A phenylalanine on one strand of the target, a regulatory protein from Streptomycetaceae, was the most distinctive residue of the site. In the starting model, side chains from a strand, a helix and the loops of a 63-residue minibinder gathered around its ring.

Target sequence: MARIVIRPDLTDTLHMVATPPAPKLADAATGLVATDRESGAQLYTVQLLETYDGTAQLIKVTVPEGGFDTSLTAGAVVRPVGLLATPWANVFNGQVQHGVAYRAASLASSSATGVSAAPADAPKAAKS

Starting binder: NIKDKIAKIKVVLDEYGVLFIAELYDKDGNLLGEIANETKSDLIAFLKKVGLDPSNYEYEEDF

The predicted pose of the binder on its target:
Amino acid sequence: MARIVIRPDLTDTLHMVATPPAPKLADAATGLVATDRESGAQLYTVQLLETYDGTAQLIKVTVPEGGFDTSLTAGAVVRPVGLLATPWANVFNGQVQHGVAYRAASLASSSATGVSAAPADAPKAAKS
Amino acid sequence: NIKDKIAKIKVVLDEYGVLFIAELYDKDGNLLGEIANETKSDLIAFLKKVGLDPSNYEYEEDF
Repeated sequence: MARIVIRPDLTDTLHMVATPPAPKLADAATGLVATDRESGAQLYTVQLLETYDGTAQLIKVTVPEGGFDTSLTAGAVVRPVGLLATPWANVFNGQVQHGVAYRAASLASSSATGVSAAPADAPKAAKS
Repeated sequence: NIKDKIAKIKVVLDEYGVLFIAELYDKDGNLLGEIANETKSDLIAFLKKVGLDPSNYEYEEDF
């Protein structure tokens, strides 16, 4: 089945690590990690808090090994580079499931992009 | 009901590495349908829920 792939507009959107990258398991019993078929890189899943226009949601993003700083912790501000969104749905034997799966080529840190990310804890006390 | 025609289940990772996809084949190798999920364990759980327990089928993985 051909799937629709969306390239979301990230203008005015902030992403913060909620759950650090963990291996995307192809087999939980053996610990086998899923790999990118083209490059052979191991795949990881990270949970990001995405905020836009006063609202927030958690998204789960697949990122290849080497696409993120292994020291990422919860609360780190990142920029998903090359973000793709793939809606999916199952309808089978009276059962329905749906969701959106995300892939990014990398997670850029605020320092790596040269951007001071919109601060979650910006100082309040600036007076002019 | 395509369930009665299914003879083989093949699990692959999609082109973008984000979805595990169970491809459902008949005995002649024709693709009858697909079921997707974000993790393999959730895919297998859904397959079992809908009566497609992989232990009852010819089963292959390619990822």

Every structure and outcome below is a computed prediction, untested by experiment. Each variant was built from the reference, the best design up to that point, and compared with it. All substitutions were in the binder.

## Variant 1: E38→Y

Binder loop residue E38 hydrogen-bonded to target W88 and lay against both W88 and A101. With tyrosine there, the variant was predicted to bind worse and was set aside. The ring reached target T45 and K60, with hydrogen bonds to the backbone of K60 and V61. In this background, the new contacts apparently did not repay those surrendered.

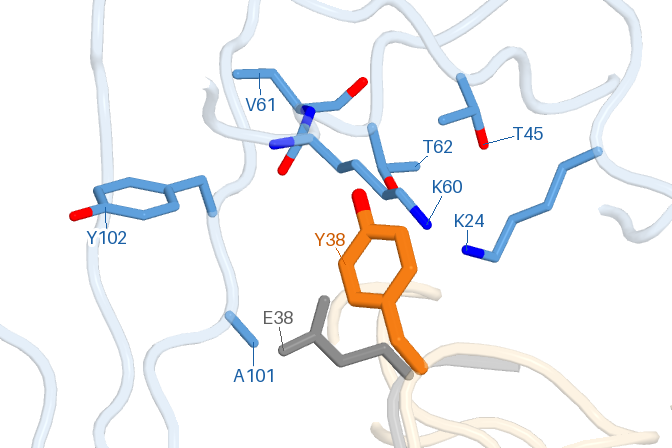
E38→Y beside target T45, K60, V61 and A101, with the old side chain gray, the new one orange and target residues blue. Here and below, any dashes link polar atoms that lie close in one sampled model; only those that persist from model to model count as bonds in the text.

## Variant 2: V18→A

V18, on the binder's second strand, touched target T62, A101 and R103 and made a backbone hydrogen bond to K24. Of the two designs, the better predicted binder was the alanine variant, which became the reference. A18 kept the K24 bond and the A101 contact, while binder Y16 gained packing against target R103, and binder A36 against target W88. A smaller side chain may have let its neighbors settle closer.

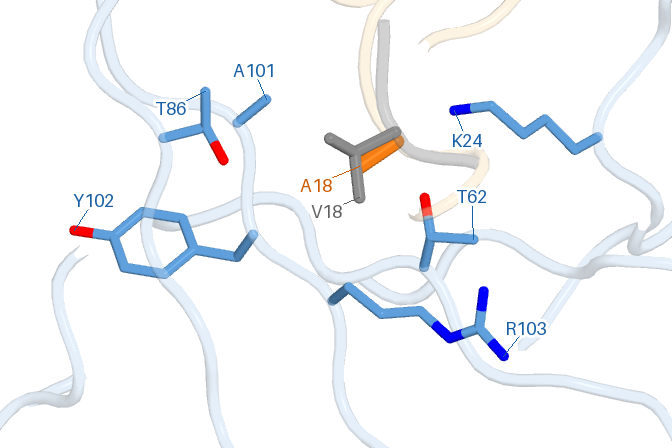
V18→A among target K24, T62, A101 and R103.

## Variant 3: N37→Q, F46→Y, D62→N

Binder strand residue N37 touched target W88 and hydrogen-bonded to Q97. The binder's helical F46 covered target N90, F92, Q95 and Q97, and its loop residue D62 formed a salt bridge with target R37. Introduced into the reference, the substitutions produced a predicted loss in binding. Q37 kept only the Q97 bond, Y46 lost F92 and Q95, and neutral N62 released the arginine. Lost packing, lost charge pairing or both could have been responsible.

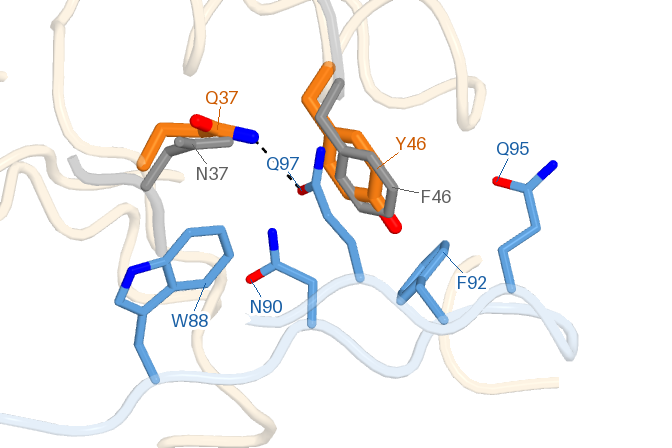
F46→Y and N37→Q with target W88, N90, F92, Q95 and Q97.

## Variant 4: A18→D

Binder A18 rested against target A101, its backbone bonded to target K24. The model estimated that aspartate greatly diminished binding. Both contacts survived, but binder Y16 lost its packing against target L84 and R103, and binder L19 left target R3. A carboxylate, which is costly to strip of water, was probably ill suited to this close-fitting position.

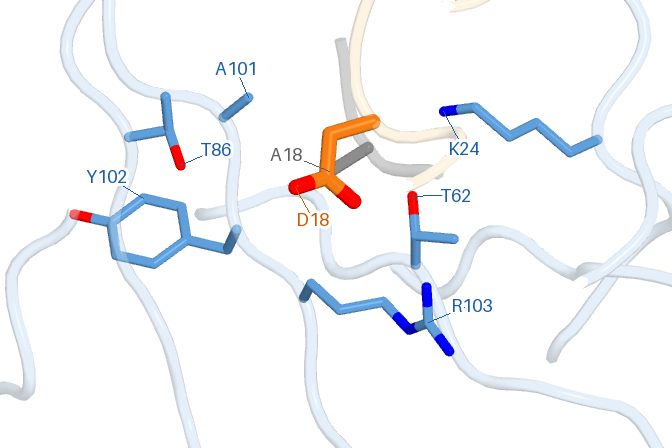
A18→D near target K24, T62, A101 and R103.

## Variant 5: Y16→F, I21→V, E34→H

Binder loop residue Y16 lay against target V5, L84 and R103. On the binder's strands, I21 touched target R3, while E34 paired with that arginine and contacted target M1. Together the substitutions appeared to leave predicted affinity far lower. F16 exchanged L84 for R3, V21 shifted to M1, and H34 found no stable partner. The broken salt bridge was a plausible cause, although it was not examined alone.

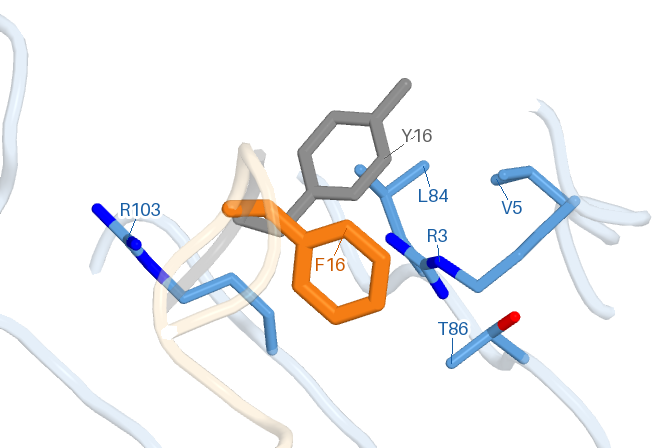
Y16→F with target R3, V5, L84 and R103.

## Variant 6: L19→G, E61→L

L19, on the binder's second strand, fitted against target R3, W88 and A101, whereas E61, on its fourth, only grazed target A26. This variant's computed affinity was far below that of the reference. G19 retained just a faint contact with A101, and L61 met target D27. Glycine probably left a hydrophobic gap and loosened the strand, though L61 may have contributed to the loss.

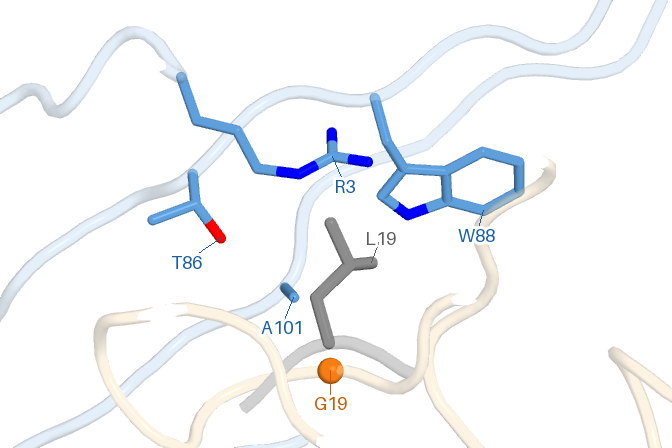
L19→G beside target R3, T86, W88 and A101.

## Variant 7: K3→Q, F46→H

Binder loop residue K3 brushed target F92, and binder F46 spanned target N90, F92, Q95 and Q97. The prediction for this pair was weaker binding. Q3 hydrogen-bonded to target N93, but H46 held only Q97, through packing and a hydrogen bond. Like tyrosine earlier, the more polar ring covered less of the patch, suggesting that phenylalanine suited it better.

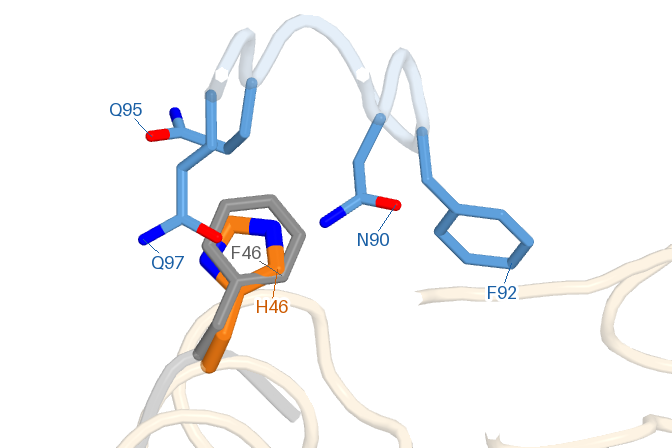
F46→H facing target N90, F92, Q95 and Q97.

## Variant 8: G33→Q, E38→Y

G33, on the binder's third strand, had no lasting target contact. Binder E38 engaged target W88, A101 and the backbone of V100. Between reference and variant, the model favored the variant, and both substitutions were carried forward.

Q33 leaned on target F92 and hydrogen-bonded to the backbone of V91. Y38 lay among target T45, K60, V61 and A101, with backbone hydrogen bonds involving K24 and V61. The same tyrosine had been unfavorable in variant 1, so Q33 may have outweighed its cost, or the smaller binder residue now at position 18 may have made room for it.

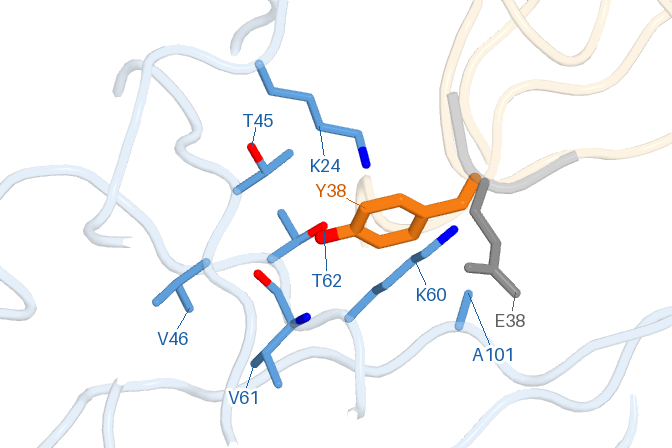
E38→Y among target K24, T45, K60, V61 and A101.

## Variant 9: D14→A, I21→V, S41→A

Neither D14, on the binder's first strand, nor S41, on its helix, held a persistent target contact, and I21 now scarcely reached target R3. Added to the reference, the substitutions produced a gain in predicted binding, and all were retained. V21 settled against R3, while the alanines stayed clear of the target. Nearby, binder E15 met target T86 and binder G17 made a backbone hydrogen bond to target K24. A small adjustment of that loop may have helped, but no single substitution could be credited.

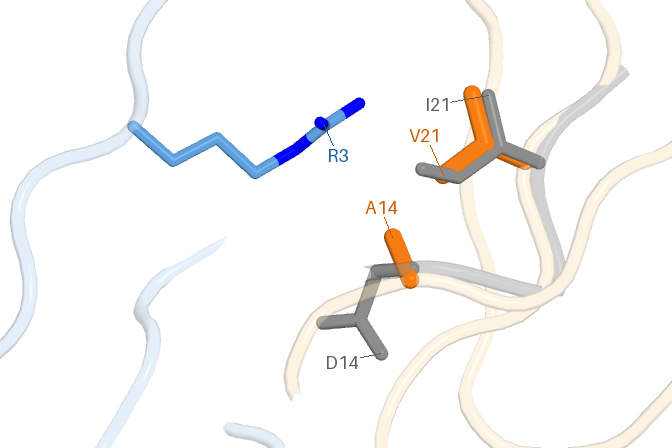
I21→V and D14→A with target R3.

## Variant 10: L24→A, D62→E

Binder strand residue L24 touched target F92, and binder D62 held target R37 through a salt bridge and a backbone hydrogen bond. By the model's estimate, the pair sharply diminished binding. A24 no longer reached the target, E62 hardly met R37, and binder Q33 lost its bond to target V91. Alanine presumably left F92 less enclosed, while the longer glutamate may have kept the charge but misplaced it.

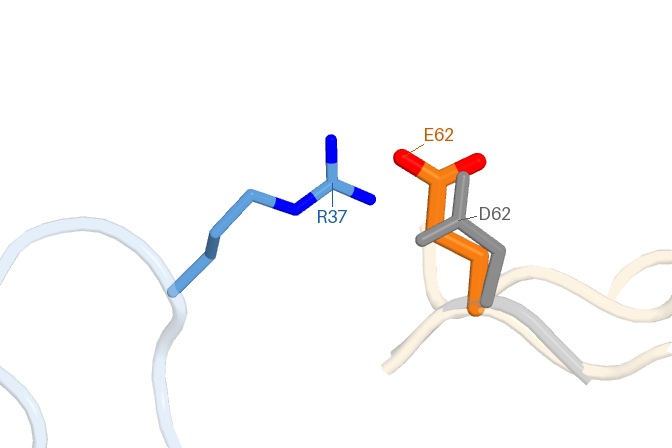
D62→E beside target R37.

## Variant 11: I35→L, L52→V

I35, on the binder's third strand, contacted target N90 and F92, and binder loop residue L52 also touched F92. The substitutions seemed to leave modelled affinity about where it was, and the reference stood. Both new side chains kept the same partners, although binder L24 slipped off F92. These positions apparently tolerated an exchange of one aliphatic shape for another.

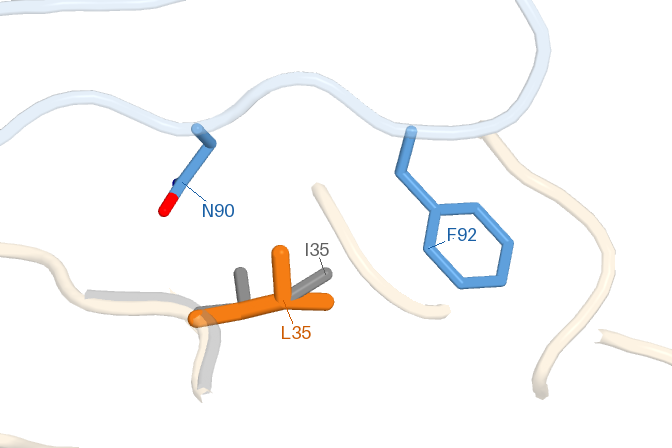
I35→L against target N90 and F92.

## Variant 12: Y16→L, L19→E, V50→L

Binder Y16 lay against target L84 and R103, binder L19 against target R3 and W88, and the binder's helical V50 against target F92 and Q95. Relative to the reference, predicted affinity was far lower. The variant could not be placed reliably on the target, so its contacts offered no explanation. Putting a charge at hydrophobic position 19 was one possible cause, and losing the ring at 16 another.

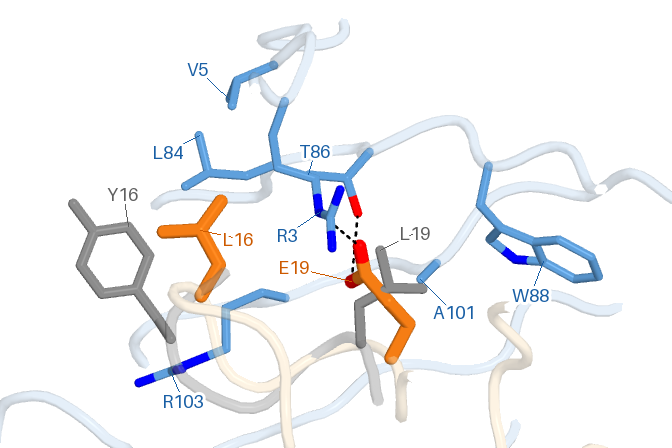
Y16→L and L19→E with target R3, L84, W88 and R103.

## Variant 13: L19→A, K40→Y

Binder L19 bridged target R3 and W88, while K40, on the binder's helix, hydrogen-bonded to the backbone of target A26. The resulting variant was expected to bind far worse. Its position on the target was too uncertain to assign contacts. Alanine, like glycine and glutamate, removed hydrophobic bulk at position 19, suggesting a need for it, although each came with other substitutions.

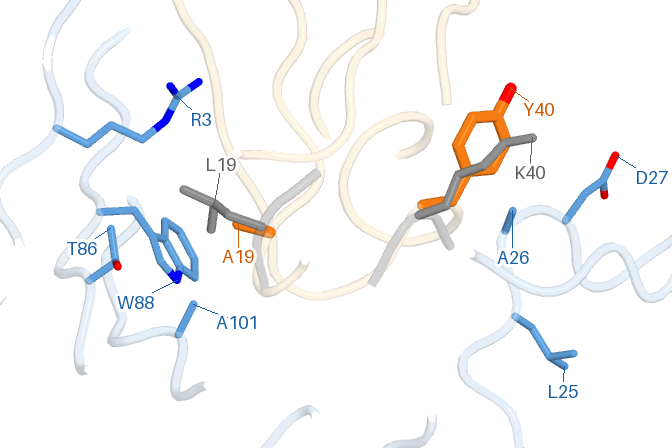
K40→Y and L19→A with target R3, A26, D27 and W88.

## Variant 14: A36→R

A36, on the binder's third strand, sat against target W88 and made a backbone hydrogen bond to N90. Of the two designs, the reference was by far the better predicted binder. R36 preserved both interactions, but binder L19 and E34 lost their hold on target R3, and binder Y38 its packing against target V61. A new salt bridge from binder E15 to R3 did not compensate. The long, positive side chain probably crowded its neighbors and displaced the target arginine.

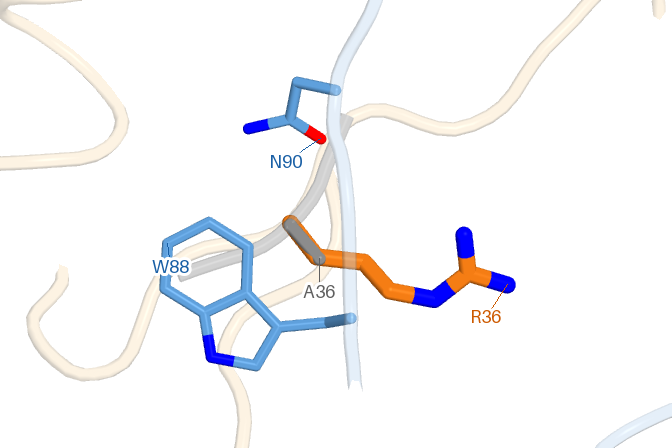
A36→R next to target W88 and N90.

## Variant 15: Q33→E

Binder Q33 touched target F92 and hydrogen-bonded to the backbone of V91. Placed in the reference, glutamate produced essentially no net change in computed binding and was not adopted. E33 kept the F92 contact but lost the hydrogen bond, as expected for a side chain without an amide donor. That bond therefore seemed to contribute little.

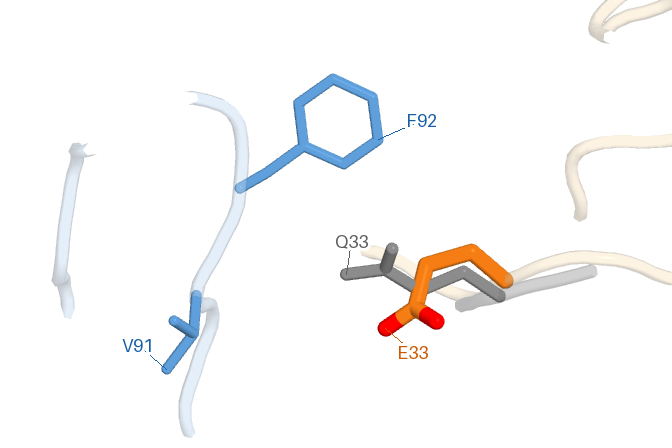
Q33→E beside target V91 and F92.

## Variant 16: E15→D, F20→L, K49→N

Binder loop residue E15 touched target T86, and binder strand residue F20 touched target K24. K49, on the binder's helix, lay along target Q95 and hydrogen-bonded to it. The model estimated that the substitutions greatly reduced binding. D15 gained a salt bridge to target R3, but L20 only skimmed target L25, and N49 scarcely reached Q95. Binder K40 and F63 also lost target A26. The shorter side chains at 20 and 49 may have given up more than new charge pairing returned.

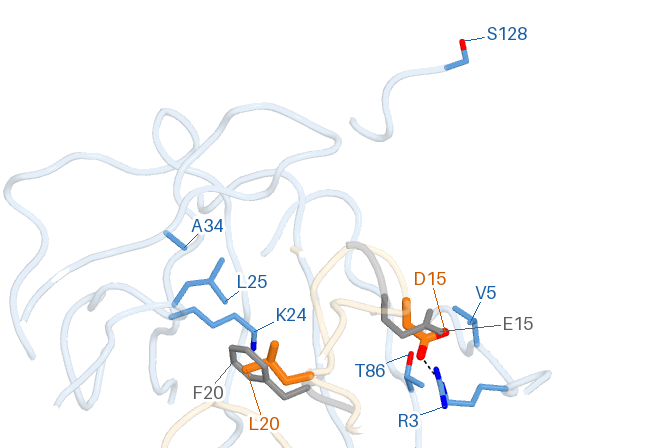
E15→D and F20→L with target R3, K24, L25 and T86.

## The resulting design

The best design overall was variant 9, carrying D14→A, V18→A, I21→V, G33→Q, E38→Y and S41→A. It was predicted to bind far better than the starting design, and its interface was modelled with confidence.

Final binder: NIKDKIAKIKVVLAEYGALFVAELYDKDGNLLQEIANYTKADLIAFLKKVGLDPSNYEYEEDF

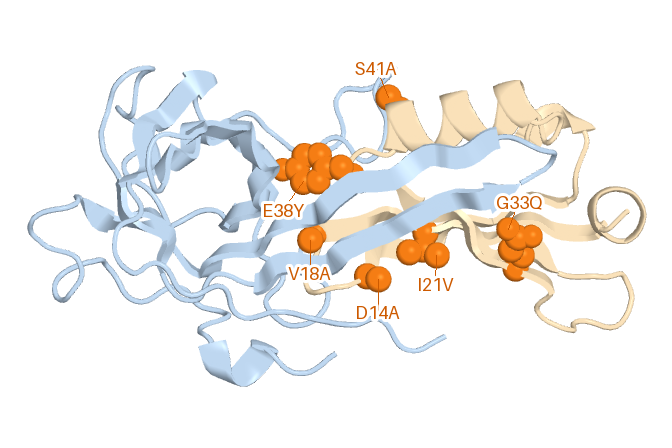
The final complex, with the target pale blue, the binder pale orange and side chains that differ from the start as orange spheres.

## What the target wants from a binder

The predictions favored a hydrophobic enclosure for target F92, built around binder L24, I35, F46, V50 and L52, with some freedom of shape at 35 and 52. Near target W88 and A101, they favored alanine at binder positions 18 and 36 and, less directly, leucine at 19. Binder Y16 covered target L84 and R103, while tyrosine at 38 was favored only in the company of A18 and Q33. The preferred designs also kept salt bridges from binder E34 to target R3 and from binder D62 to target R37.

The clearest changes to avoid, each tried alone, were aspartate at binder position 18 and arginine at 36. Combined substitutions also argued against a small or charged residue at 19, a more polar ring at 46, shorter side chains at 20, 24 and 49, and disturbance of either salt bridge.